# Editing a helical minibinder against an MqsR family toxin

A lone arginine projects from a strand at the binding site, among residues that otherwise belong to helices and loops. The target is a *Bacillus* MqsR family toxin from a type II toxin-antitoxin system, and the binder is a 94-residue minibinder. All structures and outcomes here are computed, not measured, and real binding may differ.

Target sequence: MTNIHAKAFLREAKQLISTGKRDFIKRTYDHPSGRKVRWIEALLELGLINPEQMWEETLTLTPHHYVDGPCIDVDRPGDGKVIWIFKKEVNDILTYIKLKIDHRGCVCLSFHSDW

Starting binder: SFSKEDFELFFYALRALKRLKKAKAKLAKQKDDKDTRKKAKKVDKLKDKLYDILEKLVDRAEKGIKGPMSKKDLETLAKTSKDAKKLEKLLKSQ

Predicted starting complex, target first:
């Protein structure tokens, strides 16, 4: 069931990414250990040096990488937009990828190794 | 994309980060005392400064900025790299 909805989501997300309607949220992540992980630190851990490479990796997502969603965005619960979570290997490292679609296009909220 | 000069600075910052990663690993093997904790905090502060520079370089590349980085940022990078080398040497001499 949710795999079919993930297929439709990825089709739309990839179209937005490919046409430049995309926004990578450059934020600091809260690691479960209590450590703060900066977005550039997270990309470097995956062997990526910039968001363009991150988008290239996102374009290879398939429904088989689906993990969870649609979910309420707990940081913005009233906006009516839902979050999708995927995991895939990036340079042999399992990577946690959190996406949504809103007025900005495809928004990447998280891109870091799976903690 | 990065200018040639910005890419060289990016790589220079990455080398300083590698030194700090090694320093952090060596500190983790030392006795957990006040001195070791002070050095670990210094490593974290230096890493944060390097990440600030790296993020600025990525932003410049995304905006197509071709001119030099600010003198302040270049001085911060140079000093941070120098401090990372000093810390690395200090830990080797123990």
């Amino acid at each position: 069931m949710t795999n079919i909805h993930a297929k439709a989501f990825l089709r739309e997300a990839k179209q937005l990414i490919s046409t430049g309607k995309r926004d990578f949220i450059k934020r600091t992540y809260d690691h479960p250990s209590g450590r703060k992980v900066r977005w550039i630190e997270a990309l470097l851990e995956l062997g990526l040096i910039n968001p363009e490479q991150m988008w290239e990796e996102t374009l290879t997502l398939t429904p088989h990488h689906y993990v969870d969603g649609p979910c309420i965005d707990v940081d913005r619960p009233g906006d009516g937009k839902v979050i999708w979570i995927f995991k895939k290997e990036v340079n042999d490292i399992l990577t946690y990828i959190k996406l949504k679609i809103d007025h900005r296009g495809c928004v990447c909220l998280s891109f870091h190794s799976d903690w | 994309s990065f200018s040639k000069e910005d890419f060289e600075l990016f790589f220079y910052a990455l080398r300083a980060l590698k030194r700090l990663k090694k320093a952090k690993a060596k500190l983790a093997k030392q006795k957990d005392d006040k001195d070791t904790r002070k050095k670990a905090k210094k490593v974290d502060k230096l890493k944060d400064k390097l990440y600030d520079i790296l993020e600025k370089l990525v932003d410049r590349a995304e905006k197509g900025i071709k001119g030099p980085m600010s003198k302040k940022d270049l001085e911060t990078l140079a000093k941070t790299s120098k401090d990372a080398k000093k810390l690395e040497k200090l830990l080797k001499s123990q």

The binder's helix 2 supplies most starting contacts. Its Asp48, Asp52 and Glu55 form salt bridges with that arginine, target Arg38, while Glu62 pairs with target Lys26. Binder Tyr51 and Val58 add packing, as do Phe10 and Leu14 on helix 1.

Every edit is to the binder. Each mutant is built on and compared with the current lead, the best design so far.

## 1. p.Val58Arg+p.Asp59Asn

As long as p.Val58Arg+p.Asp59Asn is included, the binder is predicted to fall far short of the starting design. On helix 2, Val58 rests against target Trp39 and Pro51, and Asp59 grazes target Lys26. The mutant cannot be placed reliably. A charge may suit that nonpolar patch poorly, but the two edits are not separated.

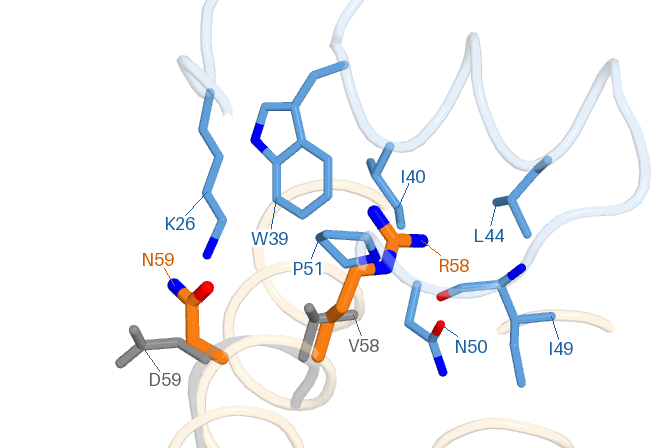
The p.Val58Arg+p.Asp59Asn mutant overlaid on the earlier pose near target Lys26, Trp39 and Pro51, with old side chains gray, new ones orange and target residues blue. The close-ups each come from a single predicted structure, whose polar contacts are dashed; some don't hold up in repeat predictions, and the text doesn't count them.

## 2. p.Glu55Ala

Mutant p.Glu55Ala | predicted affinity flag: DOWN, sharply. Glu55, on helix 2, pairs with target Arg38, hydrogen-bonds to Trp39 and lies against Trp39 and Ile40. With alanine, no dependable binding arrangement emerges, probably because a methyl group supplies neither the charge nor the reach.

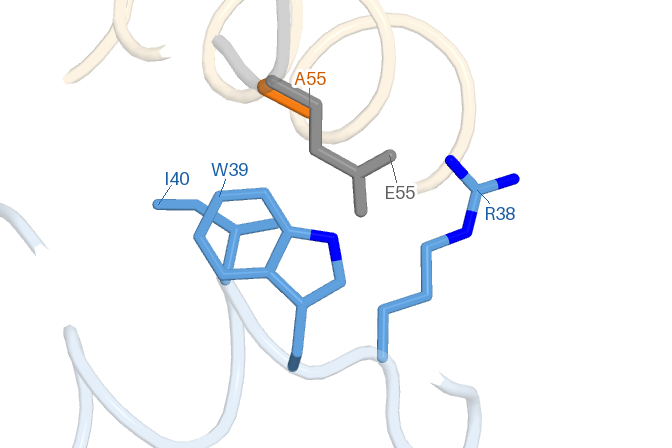
The p.Glu55Ala edit beside target Arg38, Trp39 and Ile40.

## 3. p.Lys42Glu

With p.Lys42Glu in place, predicted binding is stronger than for the current lead. Neither residue at this helix 2 position keeps contact with the target, so the contacts do not explain why reversing the charge helps. The edit carries forward.

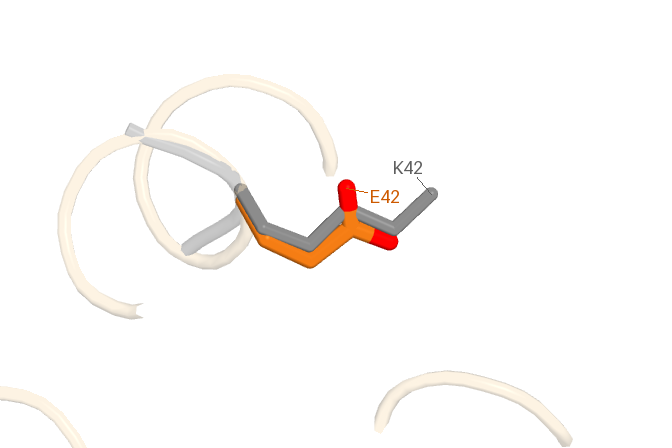
The p.Lys42Glu edit, with no target residue close enough to draw.

## 4. p.Tyr51Trp

Once p.Tyr51Trp is made, the binder is expected to grip far more loosely than the current lead. Tyr51, on helix 2, covers target Arg38, Ile40 and Glu41, and tryptophan also reaches Leu44. Binder Asp59 gains a salt bridge to target Lys26, but binder Glu55 loses its hydrogen bond to target Trp39. The bulkier ring may disturb neighboring polar contacts that matter more than those it adds.

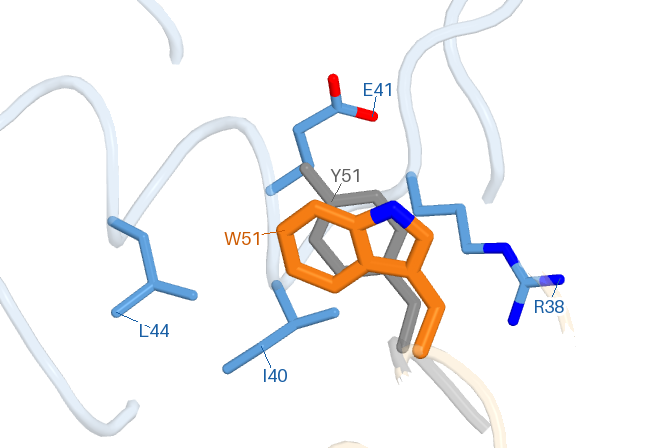
The p.Tyr51Trp edit against target Arg38, Ile40, Glu41 and Leu44.

## 5. p.Phe2Gln+p.Tyr51Pro+p.Val58Glu

As long as it carries p.Phe2Gln+p.Tyr51Pro+p.Val58Glu, the binder is predicted to underperform the current lead severely. Loop residue Phe2 brushes target Ile49, while Tyr51 and Val58 provide helix 2 packing. The mutant finds no convincing position on the target. Proline could distort the helix, and glutamate could sit poorly by target Trp39 and Pro51, though no edit can be blamed alone.

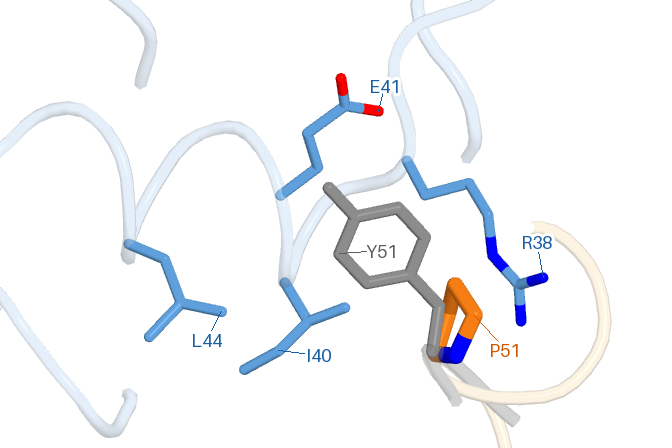
The p.Tyr51Pro edit overlaid on the earlier pose, near target Arg38, Ile40, Glu41 and Leu44.

## 6. p.Leu54Phe

Mutant p.Leu54Phe | predicted affinity flag: UP. Leu54, on helix 2, only skims target Ile40 and Leu44, whereas phenylalanine settles against both. Its ring plausibly fills this hydrophobic space better. Binder Tyr51 now meets target Leu44, and binder Lys21 pairs with target Glu45. Binder Leu14 and Glu62 lose their packing with target Leu44 and Pro51, respectively. This mutant becomes the current lead.

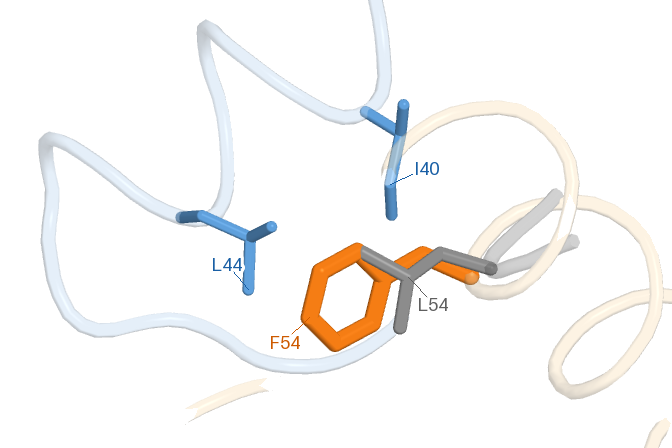
The p.Leu54Phe edit beside target Ile40 and Leu44.

## 7. p.Val58Ile

With p.Val58Ile in place, modelled binding is weaker than for the current lead. Both side chains touch target Trp39 and Pro51 from helix 2, so the contacts leave the cost of the extra carbon unexplained.

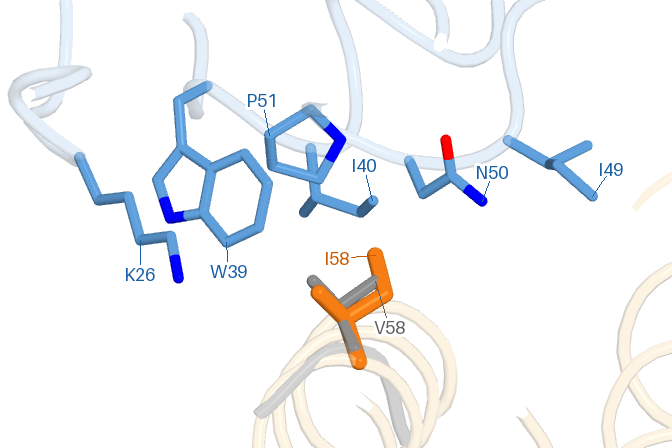
The p.Val58Ile edit near target Trp39, Asn50 and Pro51.

## 8. p.Asp48Thr

Once p.Asp48Thr is made, the binder is expected to hold the target much more loosely than the current lead does. Threonine keeps this helix 2 position's backbone hydrogen bond with target Arg38 but loses the salt bridge. The negative charge therefore appears important, even with two other acids on the same arginine.

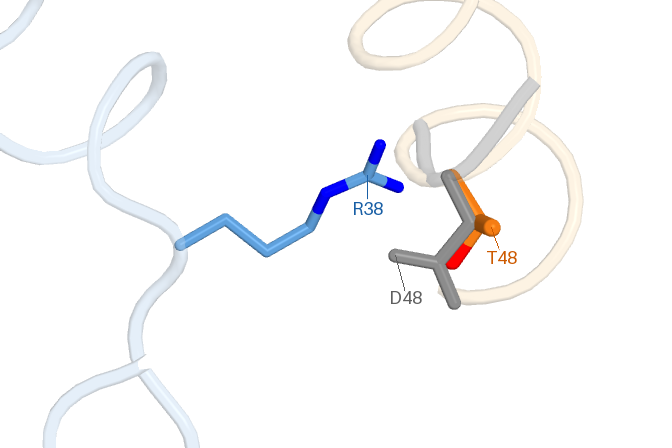
The p.Asp48Thr edit beside target Arg38.

## 9. p.Phe10Tyr

As long as p.Phe10Tyr is included, the binder is predicted to underperform the current lead. Phe10, on helix 1, sits against target Leu44 and Ile49. Tyrosine stays on Ile49 and hydrogen-bonds to its backbone, but leaves Leu44. The new bond apparently does not repay the lost hydrophobic contact.

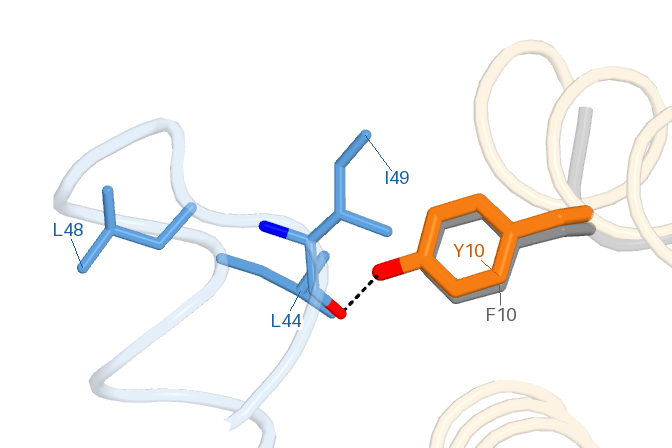
The p.Phe10Tyr edit near target Leu44, Leu48 and Ile49.

## 10. p.Asp52Gln

Mutant p.Asp52Gln | predicted affinity flag: DOWN, sharply. The salt bridge from this helix 2 position to target Arg38 dwindles to a glancing contact. Binder Asp48 also loses its backbone hydrogen bond with Arg38, and binder Glu55 its hydrogen bond to target Trp39. This suggests that Asp52 steadies a wider network in a way the neutral amide cannot.

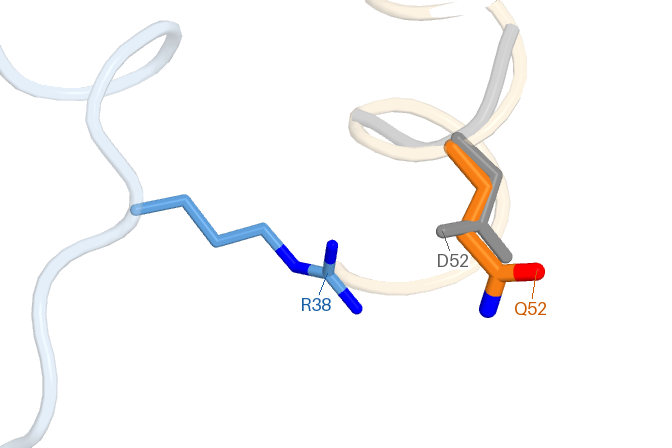
The p.Asp52Gln edit beside target Arg38.

## 11. p.Phe54Tyr

With p.Phe54Tyr in place, predicted binding is far weaker than for the current lead. The binder docks differently, and the helix 2 ring leaves target Ile40 and Leu44 to touch and hydrogen-bond with Glu41. The hydroxyl is probably costly to bury in the nonpolar patch.

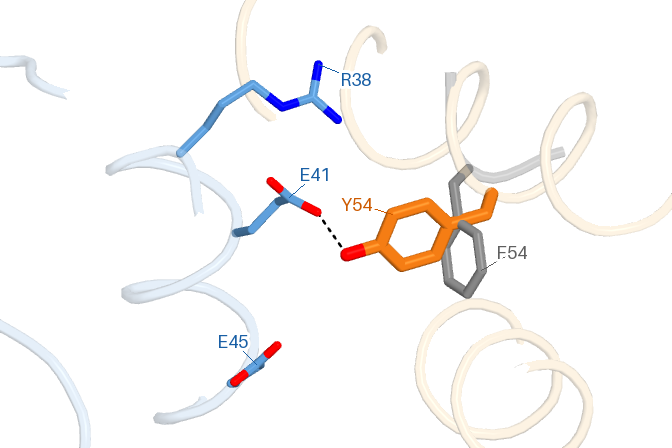
The p.Phe54Tyr edit near target Arg38, Glu41 and Glu45, with the old binder overlaid on the new pose.

## 12. p.Tyr51Phe

Once p.Tyr51Phe is made, the binder is expected to grip about as tightly as the current lead. Both rings reach from helix 2 to target Arg38, Ile40, Glu41 and Leu44, so the hydroxyl seems dispensable. Binder Lys21 loses its salt bridge to target Glu45 without evident cost. The current lead keeps tyrosine.

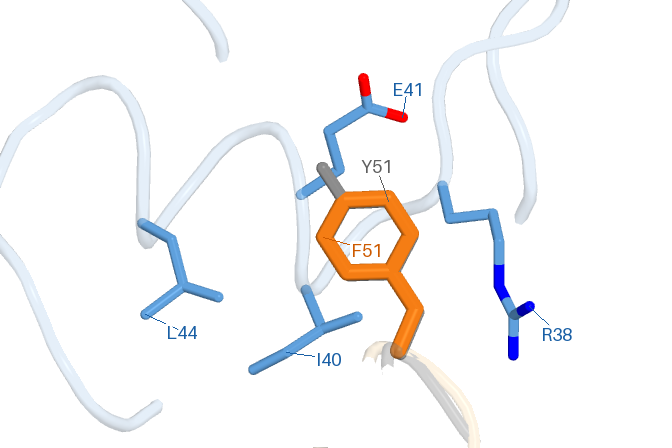
The p.Tyr51Phe edit against target Arg38, Ile40, Glu41 and Leu44.

## 13. p.Phe2Ile+p.Asp52Glu+p.Glu55Asp

As long as it carries p.Phe2Ile+p.Asp52Glu+p.Glu55Asp, the binder is predicted to trail far behind the current lead. Beforehand, loop residue Phe2 leans on target Ile49, and both helix 2 acids pair with target Arg38. Afterward, the binder's placement is uncertain. Charge is conserved, so the length of each acid may matter, although the loop edit could contribute.

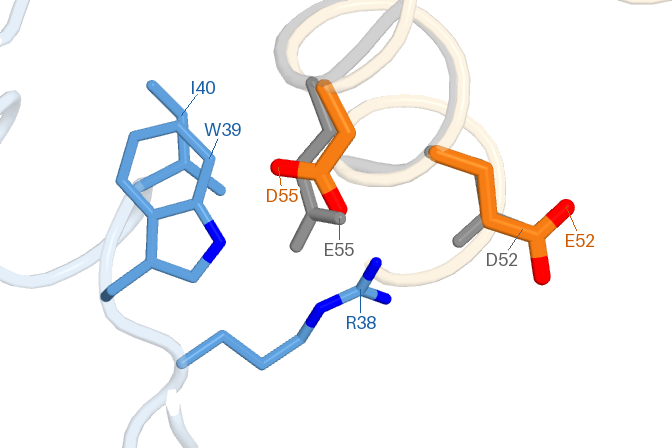
The p.Asp52Glu+p.Glu55Asp edits overlaid on the earlier pose, near target Arg38, Trp39 and Ile40.

## 14. p.Ser1Gln+p.Asp33Ser+p.Leu87Phe

Mutant p.Ser1Gln+p.Asp33Ser+p.Leu87Phe | predicted affinity flag: FLAT. Loop positions 1 and 33 and helix 3 position 87 make no lasting target contact before or after. The salt bridge from binder Lys21 to target Glu45 again disappears, suggesting that it contributes little. This mutant is not kept.

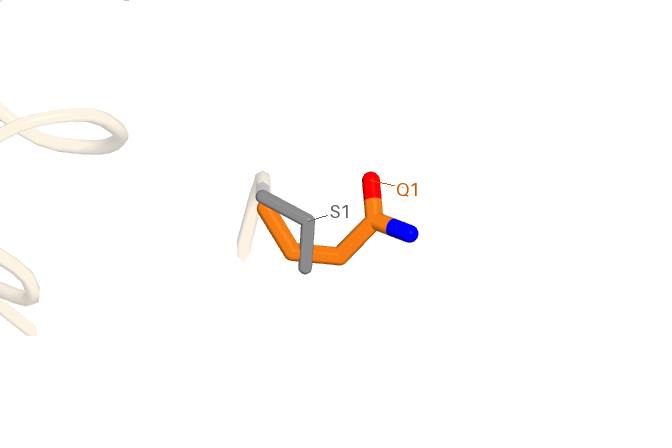
The p.Ser1Gln edit, with no target residue within drawing range.

## 15. p.Ala78Glu+p.Leu87Phe

With p.Ala78Glu+p.Leu87Phe in place, computed binding is stronger than for the current lead. Neither helix 3 position engages the target steadily in either design, leaving the gain unexplained. Phe87 also appears in mutant 14, but with different partners, so neither edit is isolated. Both carry forward.

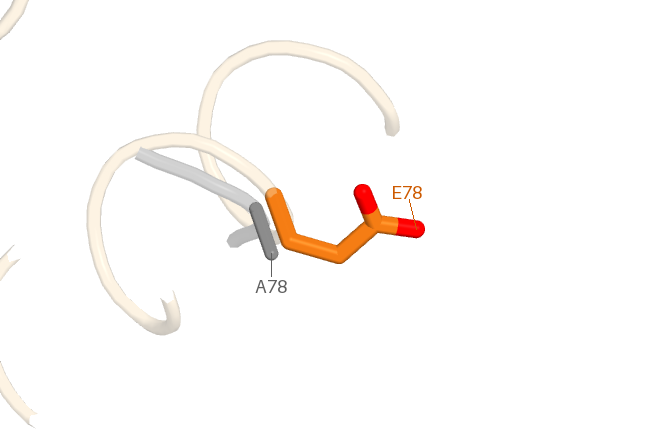
The p.Ala78Glu edit, with no target residue near enough to show.

## 16. p.Ser1Gln+p.Phe7Leu+p.Leu91Tyr

Once p.Ser1Gln+p.Phe7Leu+p.Leu91Tyr is made, the binder is expected to grip more tightly than the current lead. Loop position 1 gains a faint contact with target Glu52. Position 7, on helix 1, grazes target Ile49 as before, and position 91, on helix 3, still lacks a stable target contact. These small differences do not account for the gain. All three edits carry forward.

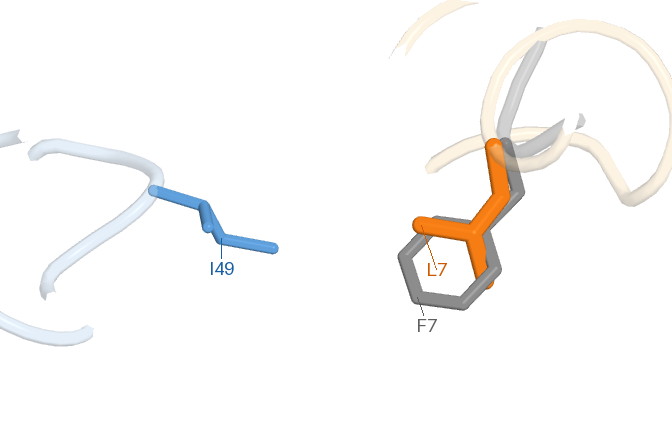
The p.Phe7Leu edit near target Ile49.

## 17. p.Val58Trp

As long as p.Val58Trp is included, the binder is predicted to track the current lead closely. Val58, on helix 2, now contacts target Trp39, Asn50 and Pro51, and tryptophan adds Ile40, Leu43, Ile49 and Met54. Binder Asp59 gains a salt bridge to target Lys26, and binder Glu62 meets target Pro51. A large ring evidently fits, but the contacts do not show why it brings no benefit. Valine stays.

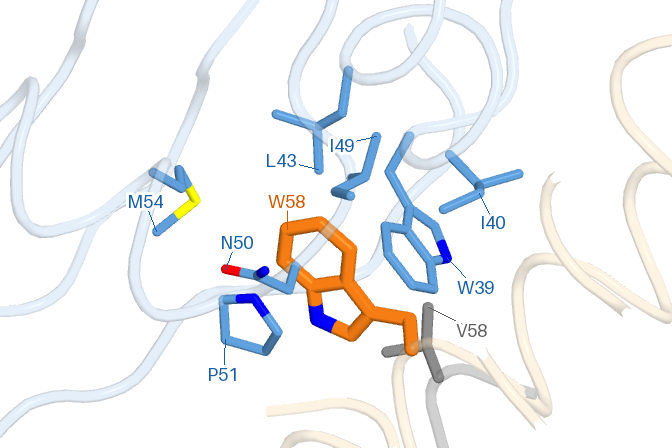
The p.Val58Trp edit among target Trp39, Ile40, Leu43, Ile49, Asn50, Pro51 and Met54.

## Final design

Mutant 16 is the best overall, carrying p.Ser1Gln+p.Phe7Leu+p.Lys42Glu+p.Leu54Phe+p.Ala78Glu+p.Leu87Phe+p.Leu91Tyr. It is predicted to bind far better than the start, with a confidently modelled interface. Of the new side chains, only Phe54 makes substantial target contact.

Final binder: QFSKEDLELFFYALRALKRLKKAKAKLAKQKDDKDTRKKAKEVDKLKDKLYDIFEKLVDRAEKGIKGPMSKKDLETLEKTSKDAKKFEKLYKSQ

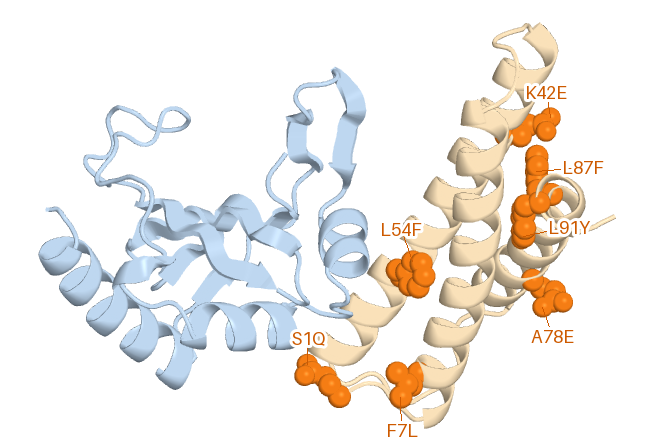
The final complex, with the target pale blue, the binder pale orange and side chains that differ from the start as orange spheres.

## What this target wants from a binder

The predictions favor three binder acids around target Arg38: Asp48, Asp52 and Glu55, the last also hydrogen-bonding to target Trp39. Each neutral replacement tried is very costly, and changing the acids' lengths may be too. Binder Glu62 pairs with target Lys26, though its importance is untested.

On the hydrophobic surface of target Ile40, Leu44 and Ile49, the predictions favor phenylalanine at binder positions 10 and 54 and disfavor tyrosine, despite its added hydrogen bonds. Binder position 51 accepts tyrosine or phenylalanine but not tryptophan. Position 58, facing target Trp39 and Pro51, accepts valine or tryptophan and does worse with isoleucine. A charge there or a proline at 51 looks risky, though both are seen only in combined edits.

Overall, the predictions favor an intact acidic network with well-fitted nonpolar packing beside it. Edits away from the interface can also help, while extra contacts alone need not.